# Minibinder design against a bacterial 2Fe-2S ferredoxin-type protein

The binder covers a surface formed by a cysteine-rich loop, a methionine-bearing helix, parts of the strands and the C-terminal end of its target, a bacterial 2Fe-2S ferredoxin-type domain-containing protein. All structures and binding effects described here are computed, not measured.

Target sequence: MTQDNKCKVVFRKDGEKIQLDDIDTGKTLLEIANENDVQIDQACGGNGVCTTCMVKVKSGSENLNEMTEKEEMMGLDPEQPEVRLGCQCIVNGGCCDAEIAF

Starting binder: DSEVKYFRRKYEEFKKKVEKVKSKKKEFMEITVKLLKKPIDRLEKADDDKKEELAFMLEHMFSGNMKIAERLLKKQ

Computed backbone of the complex, before any changes:
Amino acid sequence: MTQDNKCKVVFRKDGEKIQLDDIDTGKTLLEIANENDVQIDQACGGNGVCTTCMVKVKSGSENLNEMTEKEEMMGLDPEQPEVRLGCQCIVNGGCCDAEIAF
Amino acid sequence: DSEVKYFRRKYEEFKKKVEKVKSKKKEFMEITVKLLKKPIDRLEKADDDKKEELAFMLEHMFSGNMKIAERLLKKQ
């Protein structure tokens, strides 16, 4: 347990898997995707005022921050926690496996 | 109110486009349809300051998601 500032992110899109190791914690899924050339829709540019960066979290939701007020304002349901917005999900450690909707 | 009517009309237009989507992405678009309803309902009850914030959000939500729907329909 000595990798306290690193995480692993798996993106899935259109049946393809992209595994990113050794990622700095504290970044959003959108930031991680952009920095690693993983395509994800972001009509508002990550400002949290659209849903185009939607992801479906397959595993590792315990490694993400809680659903944000912005996510709830846009209609997301804390009781369906697998549907999140990539610009609002901060990865705090461990592994996160997310399907990119668009 | 005229803003609520505007966004409810865009909501129905968006739903009709989603109904035509045949790709595997239809499931995600249907989630988006469900998400849009809540902020529109909130817009109807909001005070002036909150209405401005919700309308800004709704414009972006519709603009971005309509483009996605059009892209998906064009491919099929």

The 76-residue binder meets the target through its helices 2 and 3. Each step mutates the current lead, the best design so far, and is compared with it. Mutations are always in the binder, and target residues are marked as such.

## 1. T32V

T32, in helix 2, only grazes target T51, M54 and F102. Carrying T32V, the binder is predicted to be weaker than the starting design, which remains the lead.

V32 packs against target F102 and binder R71 gains a hydrogen bond to that residue's backbone, but the salt bridge from binder E27 to target K56 disappears. The contacts do not clearly explain the decline.

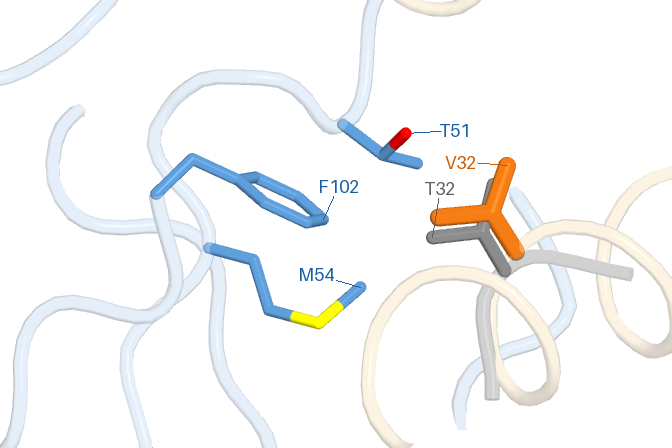
T32V beside target T51, M54 and F102, with the old side chain gray, the new one orange and target residues blue. Here and below, any dashes link polar atoms that lie close in one sampled model; the text follows the consensus of the predictions, so the two can differ.

## 2. H60N

H60, in helix 3, rests against target C44 and V49. The H60N variant is predicted to bind better and becomes the current lead.

N60 keeps only the contact with target V49, and binder L35 leaves target G75. Since contacts are lost, one inference is that a compact amide fits beside this loop more comfortably than a ring.

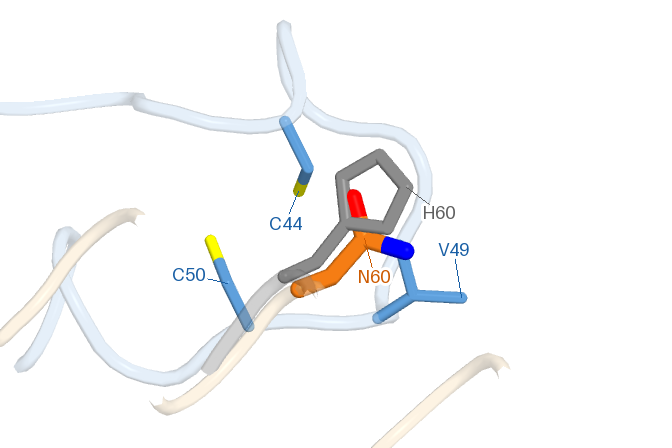
H60N with target C44, V49 and C50.

## 3. I68L

I68, in helix 3, lies against target D41, T52 and F102. I68L seems to leave predicted affinity intact, and the lead keeps isoleucine.

L68 loses target D41 but holds T52 and F102, while binder M61 gains a backbone hydrogen bond with target V49. Either isomer apparently supplies enough nonpolar surface here.

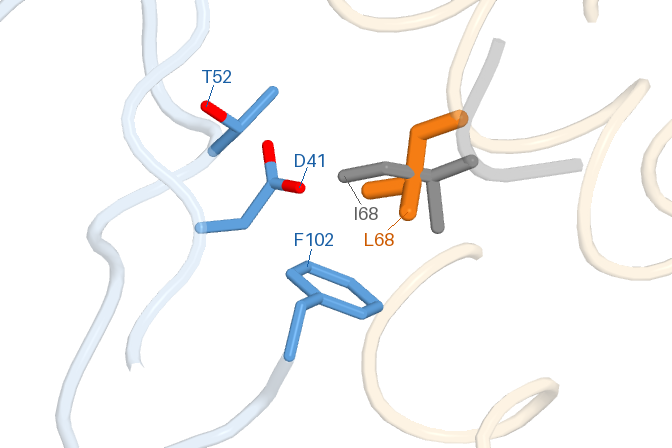
I68L with target D41, T52 and F102.

## 4. K50R

K50, in helix 3, just brushes target M73. K50R appears inconsequential for modelled binding and is not kept.

Arginine makes the same glancing contact, so the swap probably offers the target nothing new.

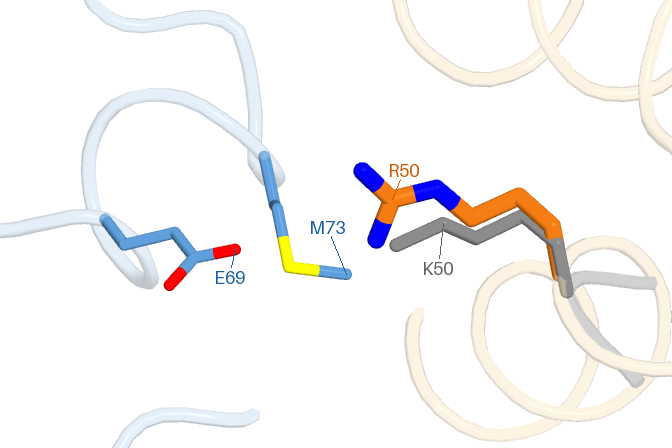
K50R near target E69 and M73.

## 5. F28L/I68M

F28, in helix 2, sits among target K56, E99, A101 and F102, while I68 meets target D41, T52 and F102. Think of F28L/I68M as a large predicted downgrade, which leaves the lead as it is.

The variant cannot be placed reliably on the target. Losing the broad aromatic ring is a plausible cause, but both mutations alter neighbours of target F102, and their effects cannot be separated.

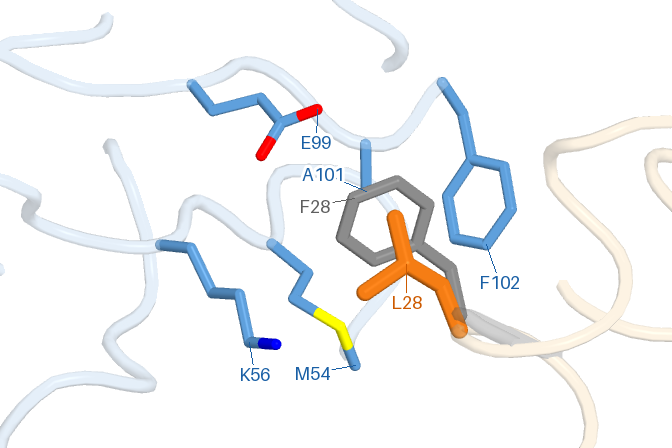
F28L, with the variant laid onto the earlier design's pose, among target M54, K56, E99, A101 and F102.

## 6. E27Q

E27, in helix 2, forms a salt bridge with target K56. Carrying E27Q, the binder is expected to bind about as well as the current lead, which keeps glutamate.

The uncharged Q27 hardly reaches target K56, and binder L35 regains target G75. The salt bridge may be worth little, as is common for ion pairs exposed to water.

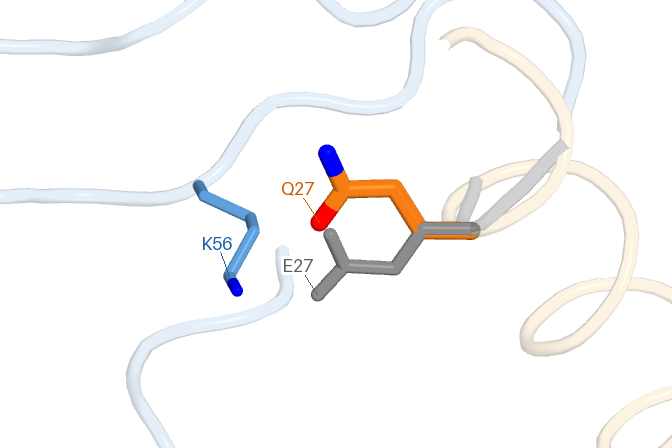
E27Q beside target K56.

## 7. M61L/I68V

In helix 3, M61 touches target M74, and I68 touches target D41, T52 and F102. The M61L/I68V variant is predicted to bind far worse than the current lead and is dropped.

L61 adds target C50 and T51, V68 loses target D41, and binder E53 comes away from target M73. Branched leucine may fit less well than flexible methionine, or valine may be too short, but the contacts explain little of so large a fall.

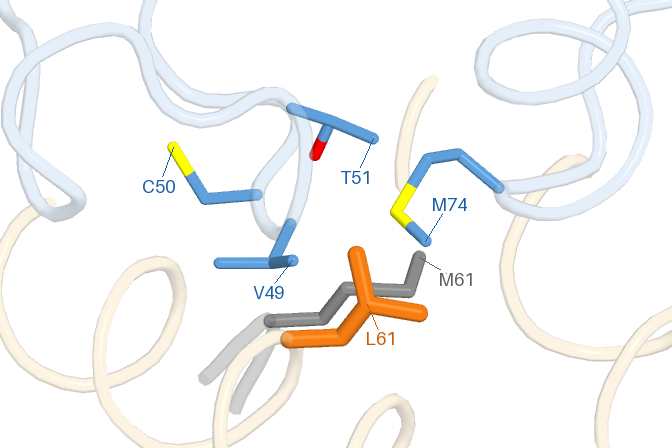
M61L with target V49, C50, T51 and M74.

## 8. N60K

N60 rests on target V49. N60K seems to diminish predicted affinity sharply, so asparagine stays.

K60 only skims target V49 and C50, and binder P39 loses target M74. With histidine also trailing asparagine, this site seems to prefer a short, neutral side chain.

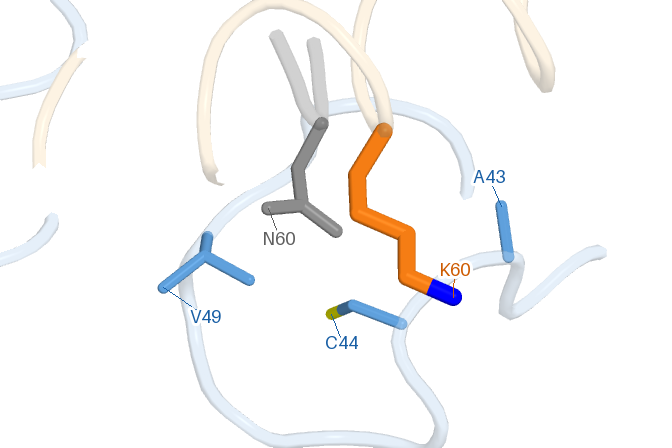
N60K near target A43, C44 and V49.

## 9. I68N

I68 packs against target D41, T52 and F102. I68N appears detrimental to computed binding and is not adopted.

N68 hydrogen-bonds to target D41 but gives up T52 and F102. Leucine, which kept those two and lost D41, was tolerated, so nonpolar packing probably matters more here than a polar bond.

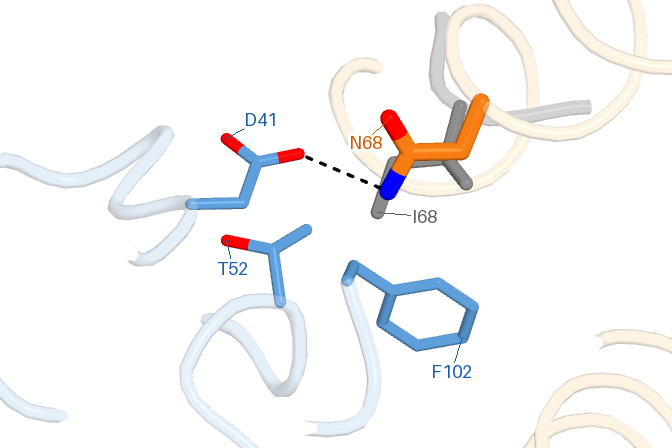
I68N with target D41, T52 and F102.

## 10. T32Y/K38H/M61V

T32 lightly touches target T51, M54 and F102. Further along helix 2, K38 lies on target G75, while M61 meets target M74. Think of this trio as a severe downgrade to predicted binding, and the lead stands.

No dependable bound arrangement emerges. Tyrosine could crowd the space around position 32, and valine could leave a gap at 61, but no single mutation can be blamed.

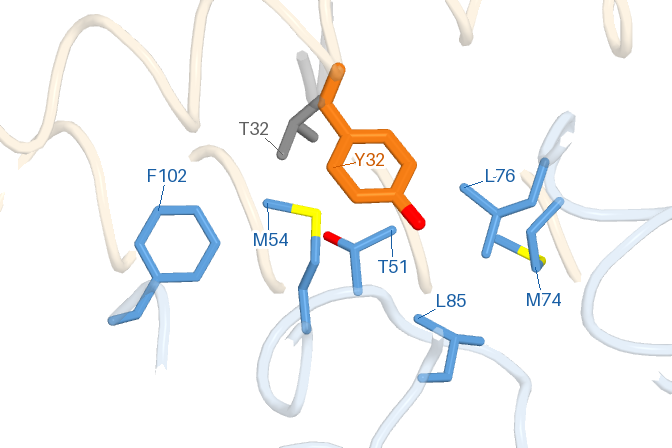
T32Y among target T51, M54, M74, L76, L85 and F102.

## 11. P39M/R42E

In helix 2, P39 leans on target M74, and R42 hydrogen-bonds to the backbone of target E72. Carrying P39M/R42E, the binder is predicted to be much like the current lead, which is retained.

M39 still meets target M74, while E42 has no lasting partner. Binder F28 adds target M54, and binder L35 and K38 gain packing and a backbone hydrogen bond, respectively, with target G75. These gains may offset the lost bond.

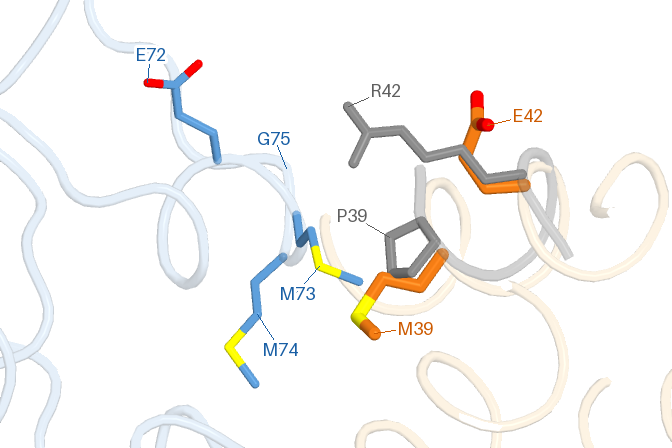
P39M and R42E near target E72, M73, M74 and G75.

## 12. K50Y/E53K

K50 has only a faint contact with target M73, and E53, one turn along helix 3, packs against the same residue. The K50Y/E53K variant is judged equivalent in predicted binding and is not carried forward.

Both new side chains lie against target M73. Lysine's aliphatic stem can probably stand in for glutamate's, and the added ring brings no evident net gain.

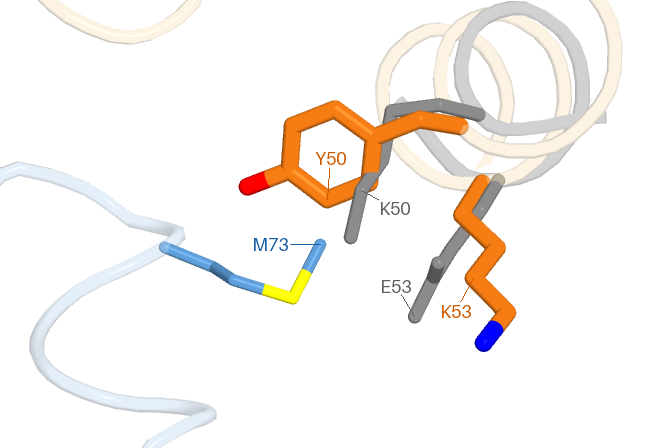
E53K and K50Y beside target M73.

## 13. Y11K/P39T

Y11, in helix 1, has no persistent target contact, and P39 sits on target M74. Y11K/P39T seems to enhance predicted affinity, and both mutations enter the lead.

K11 also stays clear of the target, whereas T39 hydrogen-bonds to the backbone of target M74. Binder F28, L35 and K38 gain the same contacts as in step 11, where there was no net benefit. That makes the new threonine bond an attractive explanation, although removing a helix proline or an indirect effect of K11 could contribute.

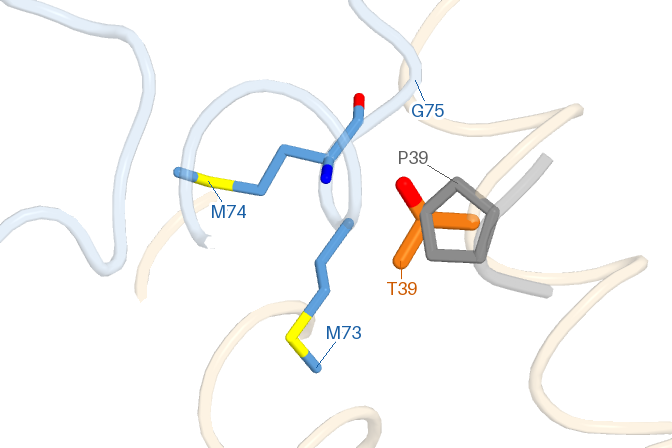
P39T with target M73, M74 and G75.

## 14. K51R

K51, in helix 3, makes no stable contact with the target. K51R appears to make no difference to modelled binding, so lysine remains.

R51 finds no partner either, as might be expected of a conservative swap outside the interface.

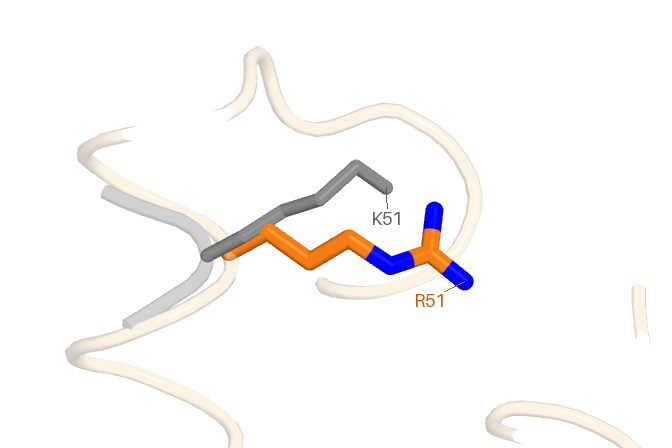
K51R, with no target residue close enough to be drawn.

## 15. L35N/K50E/M57I

L35, in helix 2, covers target G75 and L76. In helix 3, K50 grazes target E69 and M73, and M57 packs against target V49, K70 and M73. Think of L35N/K50E/M57I as a predicted upgrade, with all three joining the lead.

N35 hydrogen-bonds to the backbone of target G75, and I57 contacts target V49, M73 and M74. Binder T39 gains bonds to the backbone of target M73 and G75, while binder K38 loses its bond to G75. E50 sits near the like charge of target E69, normally a penalty. The backbone bonds and the isoleucine's fit may outweigh that, but the credit cannot be divided.

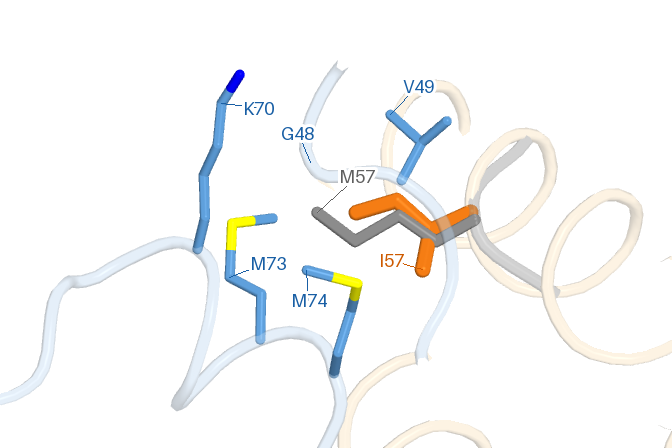
M57I among target G48, V49, K70, M73 and M74.

## 16. E53R/R71K

E53 lies against target M73, and R71, in helix 3, forms a salt bridge with target D41. Carrying E53R/R71K, the binder is predicted to be weaker than the current lead, so neither mutation is kept.

R53 retains target M73 and adds a salt bridge with target E69, while K71 loses steady contact. Trading one ion pair for another does not pay here, and this step alone cannot say which mutation is responsible.

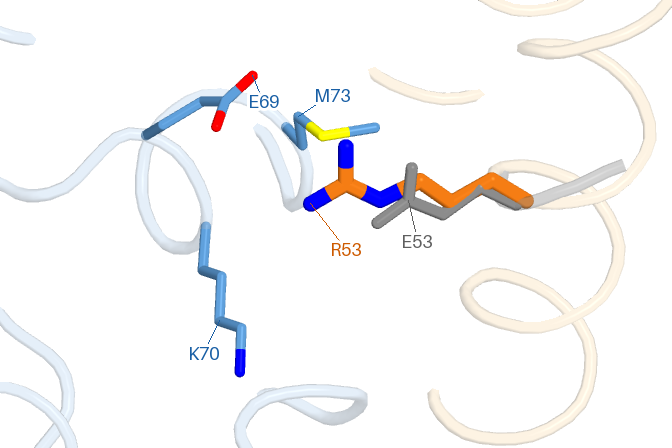
E53R near target E69, K70 and M73.

## 17. N35Q/N65K

N35 hydrogen-bonds to the backbone of target G75, and N65, in helix 3, hydrogen-bonds to target T51. The N35Q/N65K variant is judged worse in computed binding, and both asparagines stay.

Q35 touches target G75 and L76 but lacks the backbone bond. K65 bonds to target T51 and spreads over T52 and F102, while binder I57 loses target V49. The longer side chains may disturb a close fit, with the missing bond or a partly buried lysine as possible costs.

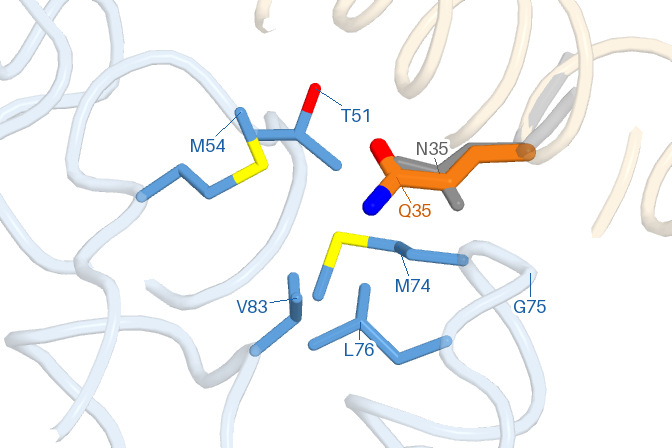
N35Q among target T51, M54, M74, G75, L76 and V83.

## 18. R71K

R71 pairs with target D41. On its own, R71K seems to leave predicted affinity about where it was, and the lead keeps arginine.

K71 has no steady contact, binder K25 picks up target F102, and binder I57 loses target V49. The salt bridge looks dispensable, which points to E53R, alone or in combination, as the problem in step 16. Since lysine at 53 was tolerated in step 12, positive charge alone is a doubtful explanation.

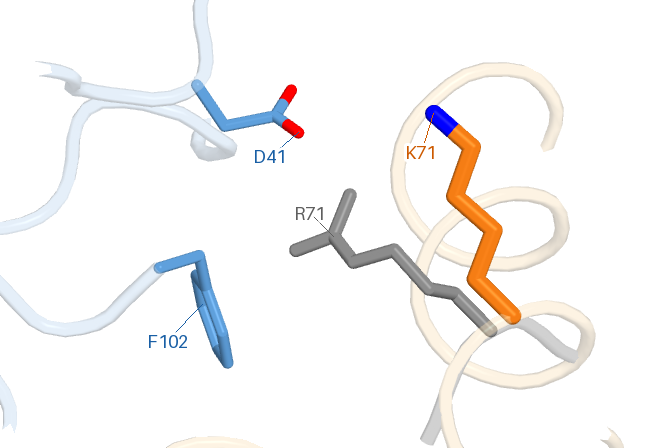
R71K near target D41 and F102.

## 19. K25W/I57V/R71Y

K25, in helix 2, forms a salt bridge with target D14 and a hydrogen bond to the backbone of target A101. I57 packs against target V49, M73 and M74, and R71 pairs with target D41. K25W/I57V/R71Y appears highly detrimental to predicted binding and is discarded.

The binder no longer settles into a trustworthy position. Losing the polar contacts at 25, shrinking 57 and adding two bulky rings could each contribute.

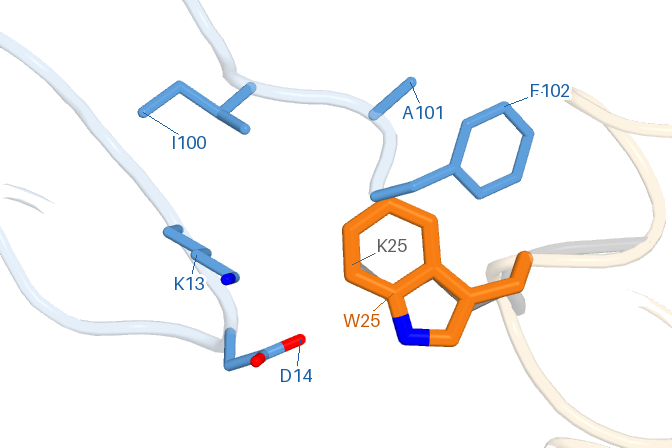
K25W, with the variant laid onto the earlier design's pose, near target K13, D14, I100, A101 and F102.

## The best design

The lead from step 15 is best overall, carrying Y11K/L35N/P39T/K50E/M57I/H60N. It is predicted to bind far better than the starting design, with a confidently modelled interface.

Final binder: DSEVKYFRRKKEEFKKKVEKVKSKKKEFMEITVKNLKKTIDRLEKADDDEKEELAFILENMFSGNMKIAERLLKKQ

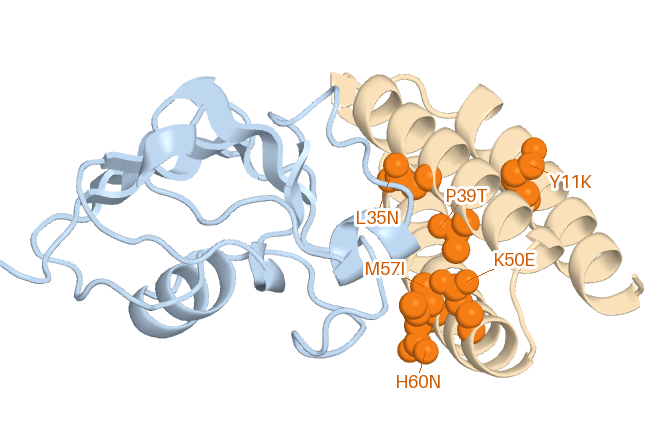
The final complex, with the target pale blue, the binder pale orange and side chains that differ from the start as orange spheres.

## What this target wants from a binder

The predictions favor nonpolar packing on two patches. Binder F28, M29, I31 and I68 cover the area around target M54, V83 and F102, with isoleucine or leucine suiting position 68. Binder F56, I57 and M61 cover target V49, M73 and M74. Variants replacing F28, M61 or K25 all fare much worse, though always with other mutations, so keeping these residues is the cautious choice.

The predictions also favor short, neutral polar side chains. The clearest case is binder N60 beside target V49. Binder N35 and T39, which bond to the target backbone at M73 and G75, fit the theme, though both arrive with other mutations. Binder N65 adds a bond to target T51.

The salt bridges from binder E27 and R71 each seem optional, and positions 50 and 51 tolerate a conservative swap. The predictions argue against lysine or histidine at 60, asparagine at 68, valine at 32, and lengthening 35 and 65 together. Extra contacts or a new ion pair do not by themselves signal better predicted binding.